The binder covers a mostly helical surface of its target, a SnoaL-like domain-containing protein from unclassified Rhodospirillaceae. Neighboring loops extend this surface, which mixes small residues, hydrophobic side chains and charges of both signs. The binder is a helical minibinder of 89 residues. All structures and outcomes here are computed rather than measured, and real binding may differ.

Target sequence: MAMTDRKTARTNADSTIRMIKGYLQAMEDRDLAGAASFLADDFQMHFPGDQTFHTLDELVSWGRPRYQWVKKAYEQFDFCPAGDENVVYCFGTLHGQWPDGSIFGDIRFIDRFVVRDGLLTNQKVWNDLAEVANR

Starting binder: SRSELTYEEARRLMRPIFRMMGLKPDLLSEEEMQEAYEFLRALRRGEYGREPDEIADALEDFFEEMGWEVEDEVIDDIAEWLAEVLRRR

The starting design, which is the first baseline, meets the target with helices 1 and 4. On helix 1, binder R12, R15 and P16 lie along the target stretch from D31 to F38. Binder R19 forms salt bridges with target D29 and D31, and binder M20 rests on target R18 and M19. On helix 4, binder D77, E80 and W81 gather around target S15, with W81 also reaching target M19 and G118.

Taken on its own, P16N in helix 1 appears to strongly disfavor predicted binding. The proline sits against target S37 and F38. The asparagine still touches F38 and hydrogen bonds to target S37 and the backbone of G34, but the binder shifts. Binder R12 loses its hold on target A36 and S37, and binder R15 loses its salt bridge to target D31, while R12 and R19 pick up other contacts. The compact proline probably seats the helix in a way that added hydrogen bonds cannot replace. The baseline keeps P16.

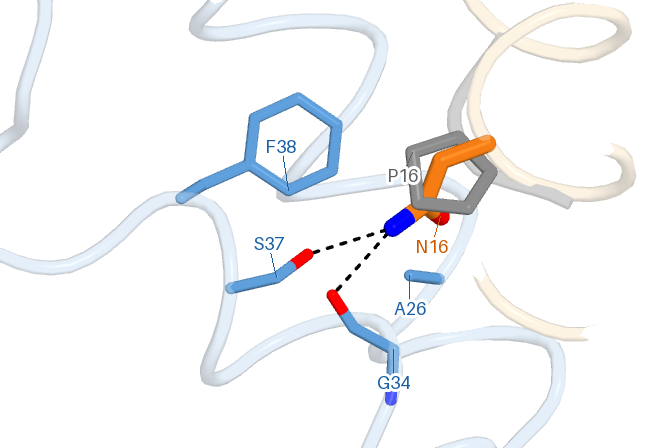
P16N beside target A26, G34, S37 and F38, with the old binder laid onto the new pose, the old side chain gray, the new one orange and target residues blue. Here and below, any dashes link polar atoms that lie close in one sampled model; the description keeps to bonds found in a majority of the models.

Here's the takeaway for D77A in helix 4: predicted binding deteriorates. The aspartate lies against target D14, S15 and R18 and forms a salt bridge with R18. Alanine keeps only the contact with S15 and the hydrogen bond from its own backbone to that residue. Binder V74 also parts from target R18. Removing a negative charge near target D14 might be expected to help, but the lost polar contact and packing seem to matter more. The change is dropped.

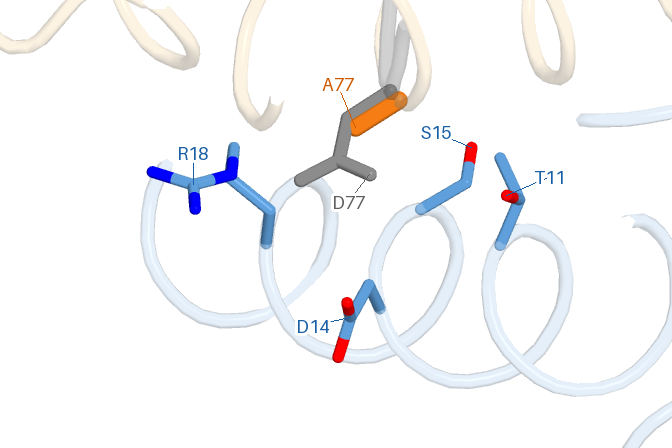
D77A with target T11, D14, S15 and R18.

The thing to know about R12T in helix 1 is that it weakens the modelled interaction with the target. The arginine lies along target S37 and hydrogen bonds to the backbone of target A36, whereas threonine only grazes S37. No other contacts change, so the likely cause is reach: a short, branched side chain cannot span the gap to the target backbone. R12 stays.

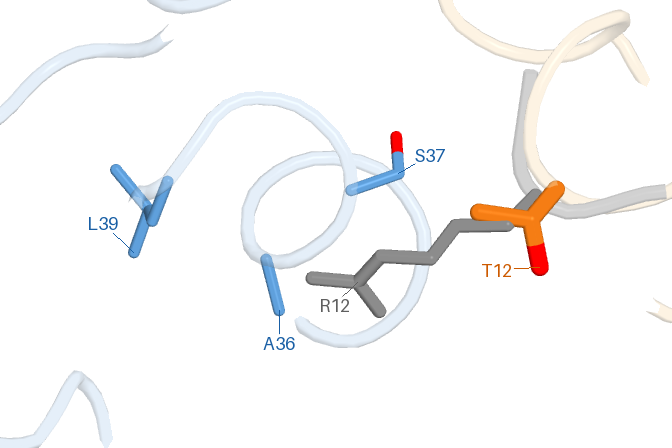
R12T with target A36, S37 and L39.

On its own, D77E appears to disfavor binding by a large margin in the prediction. Glutamate makes the same kinds of contact as aspartate, including the salt bridge to target R18, and remains near the like charge of target D14. The differences show up on helix 1. Binder M20 gains a backbone hydrogen bond to target R18, but binder R12 lets go of target A36 and S37, and binder R15 also leaves S37. Fitting in an extra methylene at position 77 may disturb how the other helix sits. The baseline is unchanged.

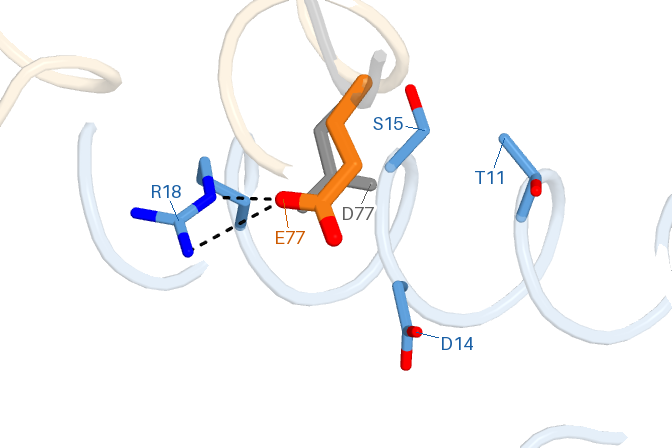
D77E with target T11, D14, S15 and R18.

For E80V in helix 4, the takeaway is that predicted binding improves. The glutamate touches target T11, N12 and S15 without forming a salt bridge or hydrogen bond. Valine touches only S15, so the contacts alone do not explain the gain. One plausible reading is that a carboxylate partly shielded from water, with no partner to compensate, carries a cost that a small nonpolar group avoids. This candidate becomes the baseline, and V80 is carried forward.

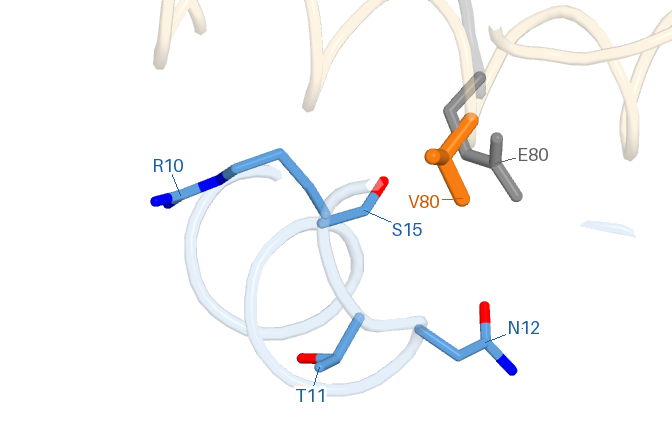
E80V with target R10, T11, N12 and S15.

The thing to know about D77N is that it leaves the predicted interaction about where it was. Asparagine keeps the contacts with target D14, S15 and R18 and replaces the salt bridge to R18 with a hydrogen bond. The backbone of binder M20 gains a hydrogen bond to R18 too. Alongside the alanine and glutamate candidates, made on the earlier baseline, this suggests that position 77 depends more on a polar group of suitable length than on a negative charge. The baseline retains D77.

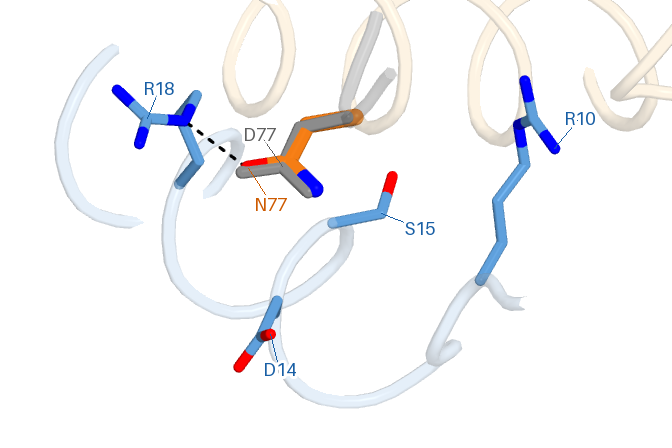
D77N with target R10, D14, S15 and R18.

Taken alone, D57H in helix 3 appears binding-neutral in the model. The aspartate has no consistent target contact in this baseline, and the histidine just brushes target R6. With little to lose and little gained, the level outcome fits a position on the edge of the interface. The change is not kept.

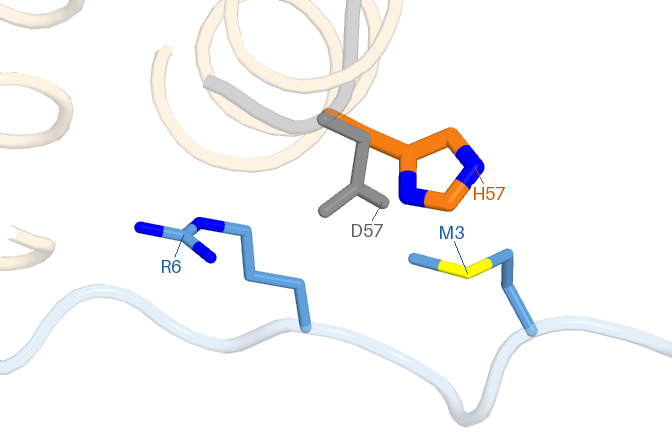
D57H with target M3 and R6.

Here's the takeaway for R15F in helix 1: binding is predicted to improve. The arginine lies across target A33, G34 and S37 and forms a salt bridge with target D31. Phenylalanine gives up the bridge and covers the same patch, while binder V85 moves from target G118 to L119. Small residues leave a helix surface fairly flat, and an aromatic ring probably suits this one better than a flexible charged chain does. Target D31 also still has a partner in binder R19. The new baseline carries both F15 and V80.

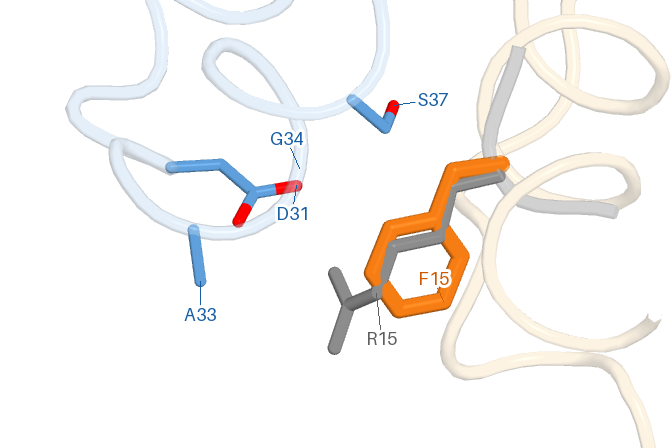
R15F with target D31, A33, G34 and S37.

What to know about R88Q, in the loop at the binder's C terminus, is that it leaves the computed interaction essentially alone. R88 pairs with target D117 in the starting design, but it has no lasting contact in the present baseline, and neither does glutamine. Neighboring binder R87 forms a salt bridge with D117 in this candidate, without evident benefit. The baseline stands.

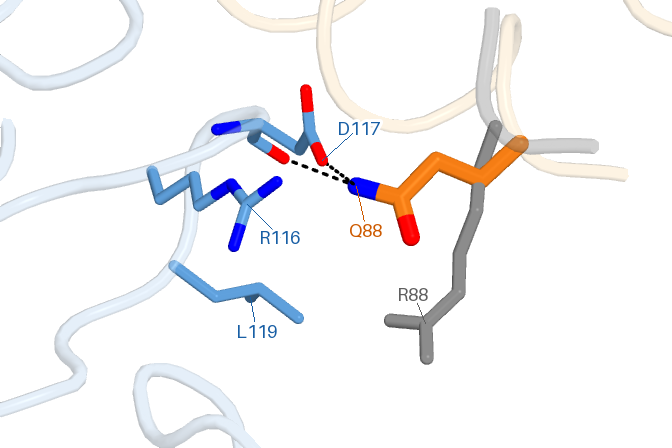
R88Q with target R116, D117 and L119.

By itself, R88E appears neutral for predicted binding. Like the arginine it replaces, the glutamate stays clear of the target, and binder R87 again pairs with target D117. Since both removing and reversing the charge are tolerated, position 88 seems to contribute little in this baseline. R88 remains.

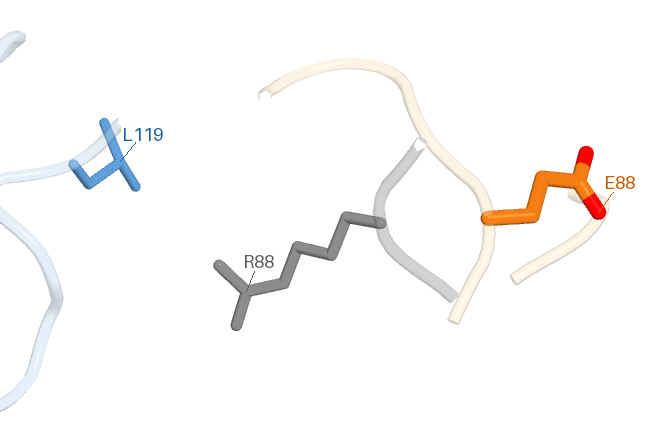
R88E with target L119.

The takeaway for V85L in helix 4 is that predicted binding holds steady. Valine touches target L119, and the longer leucine reaches both G118 and L119. Binder R12 also regains contact with target S37. There is apparently room for a somewhat larger aliphatic group here, but the added contact brings no clear advantage. The baseline keeps V85.

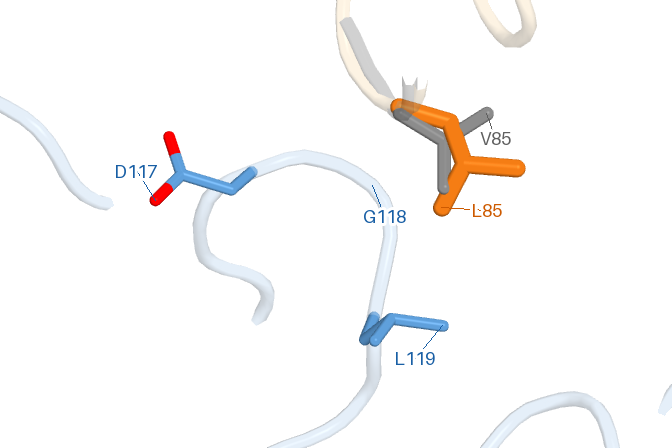
V85L with target D117, G118 and L119.

The thing to know about A56M in helix 3 is that it leaves the modelled interaction much the same. In this baseline the alanine rests against target R6, while methionine finds no stable contact. Binder E73 and D76 come away from target R10, and binder F15 from target A33. In return, binder D77 hydrogen bonds to the backbone of target S15 and binder V80 reaches target T11. These losses and gains may offset one another, or may all be minor. The change is set aside.

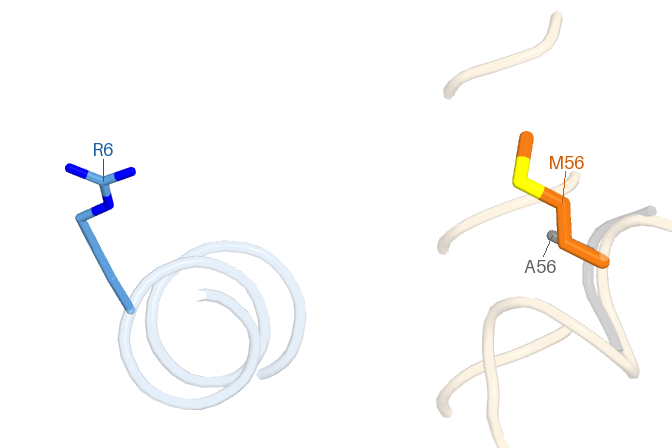
A56M with target R6.

Taken on its own, E73S in helix 4 appears to make no real difference to predicted binding. The glutamate lies against target R10 without a salt bridge, and the serine only skims target R18. Farther along the binder, V85 adds contact with target G118 and R87 pairs with target D117. The contact between E73 and R10 looks dispensable. The baseline does not move.

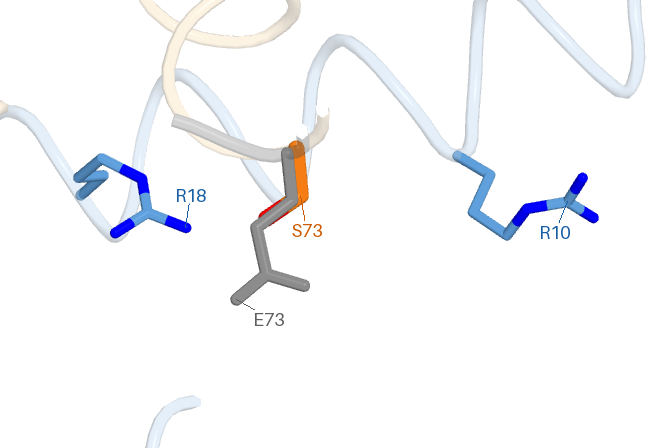
E73S with target R10 and R18.

Here's the takeaway for P16F: predicted binding deteriorates sharply. Phenylalanine keeps the proline's contacts with target S37 and F38 and extends to target M19 and L119. Although binder R12 regains target S37, binder F15 loses target A33 and S37, and binder V85 loses L119. The ring seems to win its contacts by crowding out other binder residues. With both a polar and an aromatic replacement faring poorly, the simplest inference is that this spot suits proline's compact shape. P16 is retained.

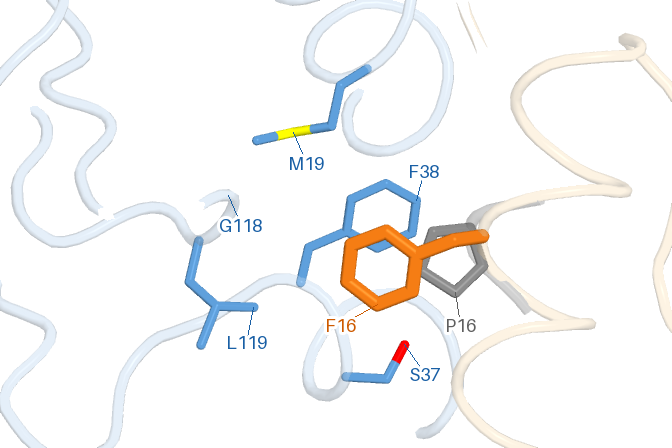
P16F with target M19, S37, F38, G118 and L119.

The point about I75R in helix 4 is that it leaves the expected interaction with the target largely alone. Isoleucine makes only glancing contact with target R6, and arginine settles on no target residue. Binder E73 and D76 lose contact with target R10, and binder D77 loses its salt bridge to it, while binder V80 gains target T11. That so little follows suggests R10 is a secondary contact. The change is not carried forward.

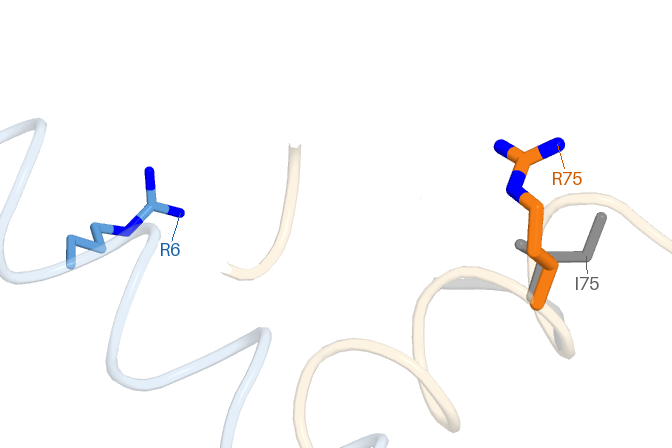
I75R with target R6.

On its own, D76K in helix 4 appears binding-neutral in the prediction. The aspartate forms a salt bridge with target R6 and lies against target R10. Lysine does neither, and binder E73 and D77 lose their links to R10 as well. Reversing a charge beside arginines would ordinarily look costly, so the contacts do not account for the result. These exposed loop residues may be mobile and well hydrated enough that pairing with them is worth little. The baseline keeps D76.

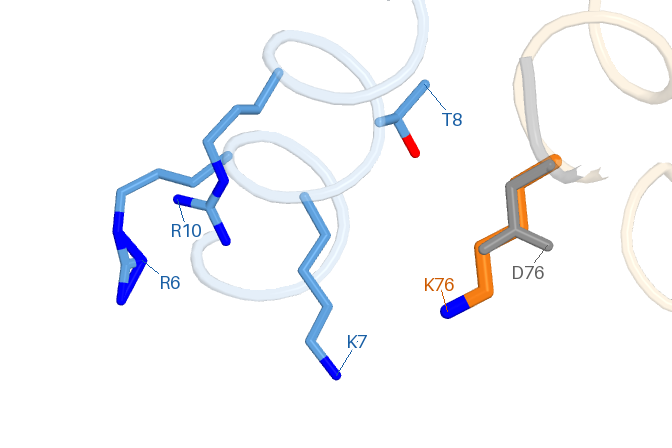
D76K with target R6, K7, T8 and R10.

The best design overall carries E80V and R15F. It is predicted to bind far better than the starting design, and its interface is modelled with confidence.

Final binder: SRSELTYEEARRLMFPIFRMMGLKPDLLSEEEMQEAYEFLRALRRGEYGREPDEIADALEDFFEEMGWEVEDEVIDDIAVWLAEVLRRR

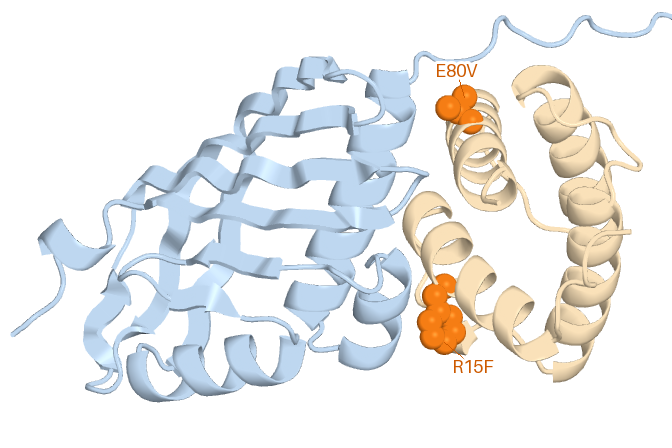
The whole final complex, with the target pale blue, the binder pale orange and the side chains changed by R15F and E80V shown as orange spheres.

Against this target, the predictions favor a close fit of binder helices 1 and 4. On helix 1, that means an aromatic ring at position 15 over target A33, G34 and S37, and proline at 16 against target S37 and F38. Arginine is preferred to threonine at 12 in the starting design, though its contacts do not persist in the final one. On helix 4, position 77 does best with a short polar side chain, aspartate or asparagine, facing target S15 and R18, and position 80 with a small nonpolar valine in place of glutamate. Binder R19, M20 and W81 hold their contacts in both the starting and final designs and look central, but no candidate tests them.

The predictions disfavor asparagine or a bulky ring at binder position 16, and either truncating or lengthening the side chain at 77. They are largely indifferent to the changes tried at binder positions 56, 57, 73, 75, 76, 85 and 88, including those that make or break salt bridges with target R6, R10 and D117. Above all, they argue against gaining contacts at one position at the expense of helix 1's seat on the target from A33 to F38.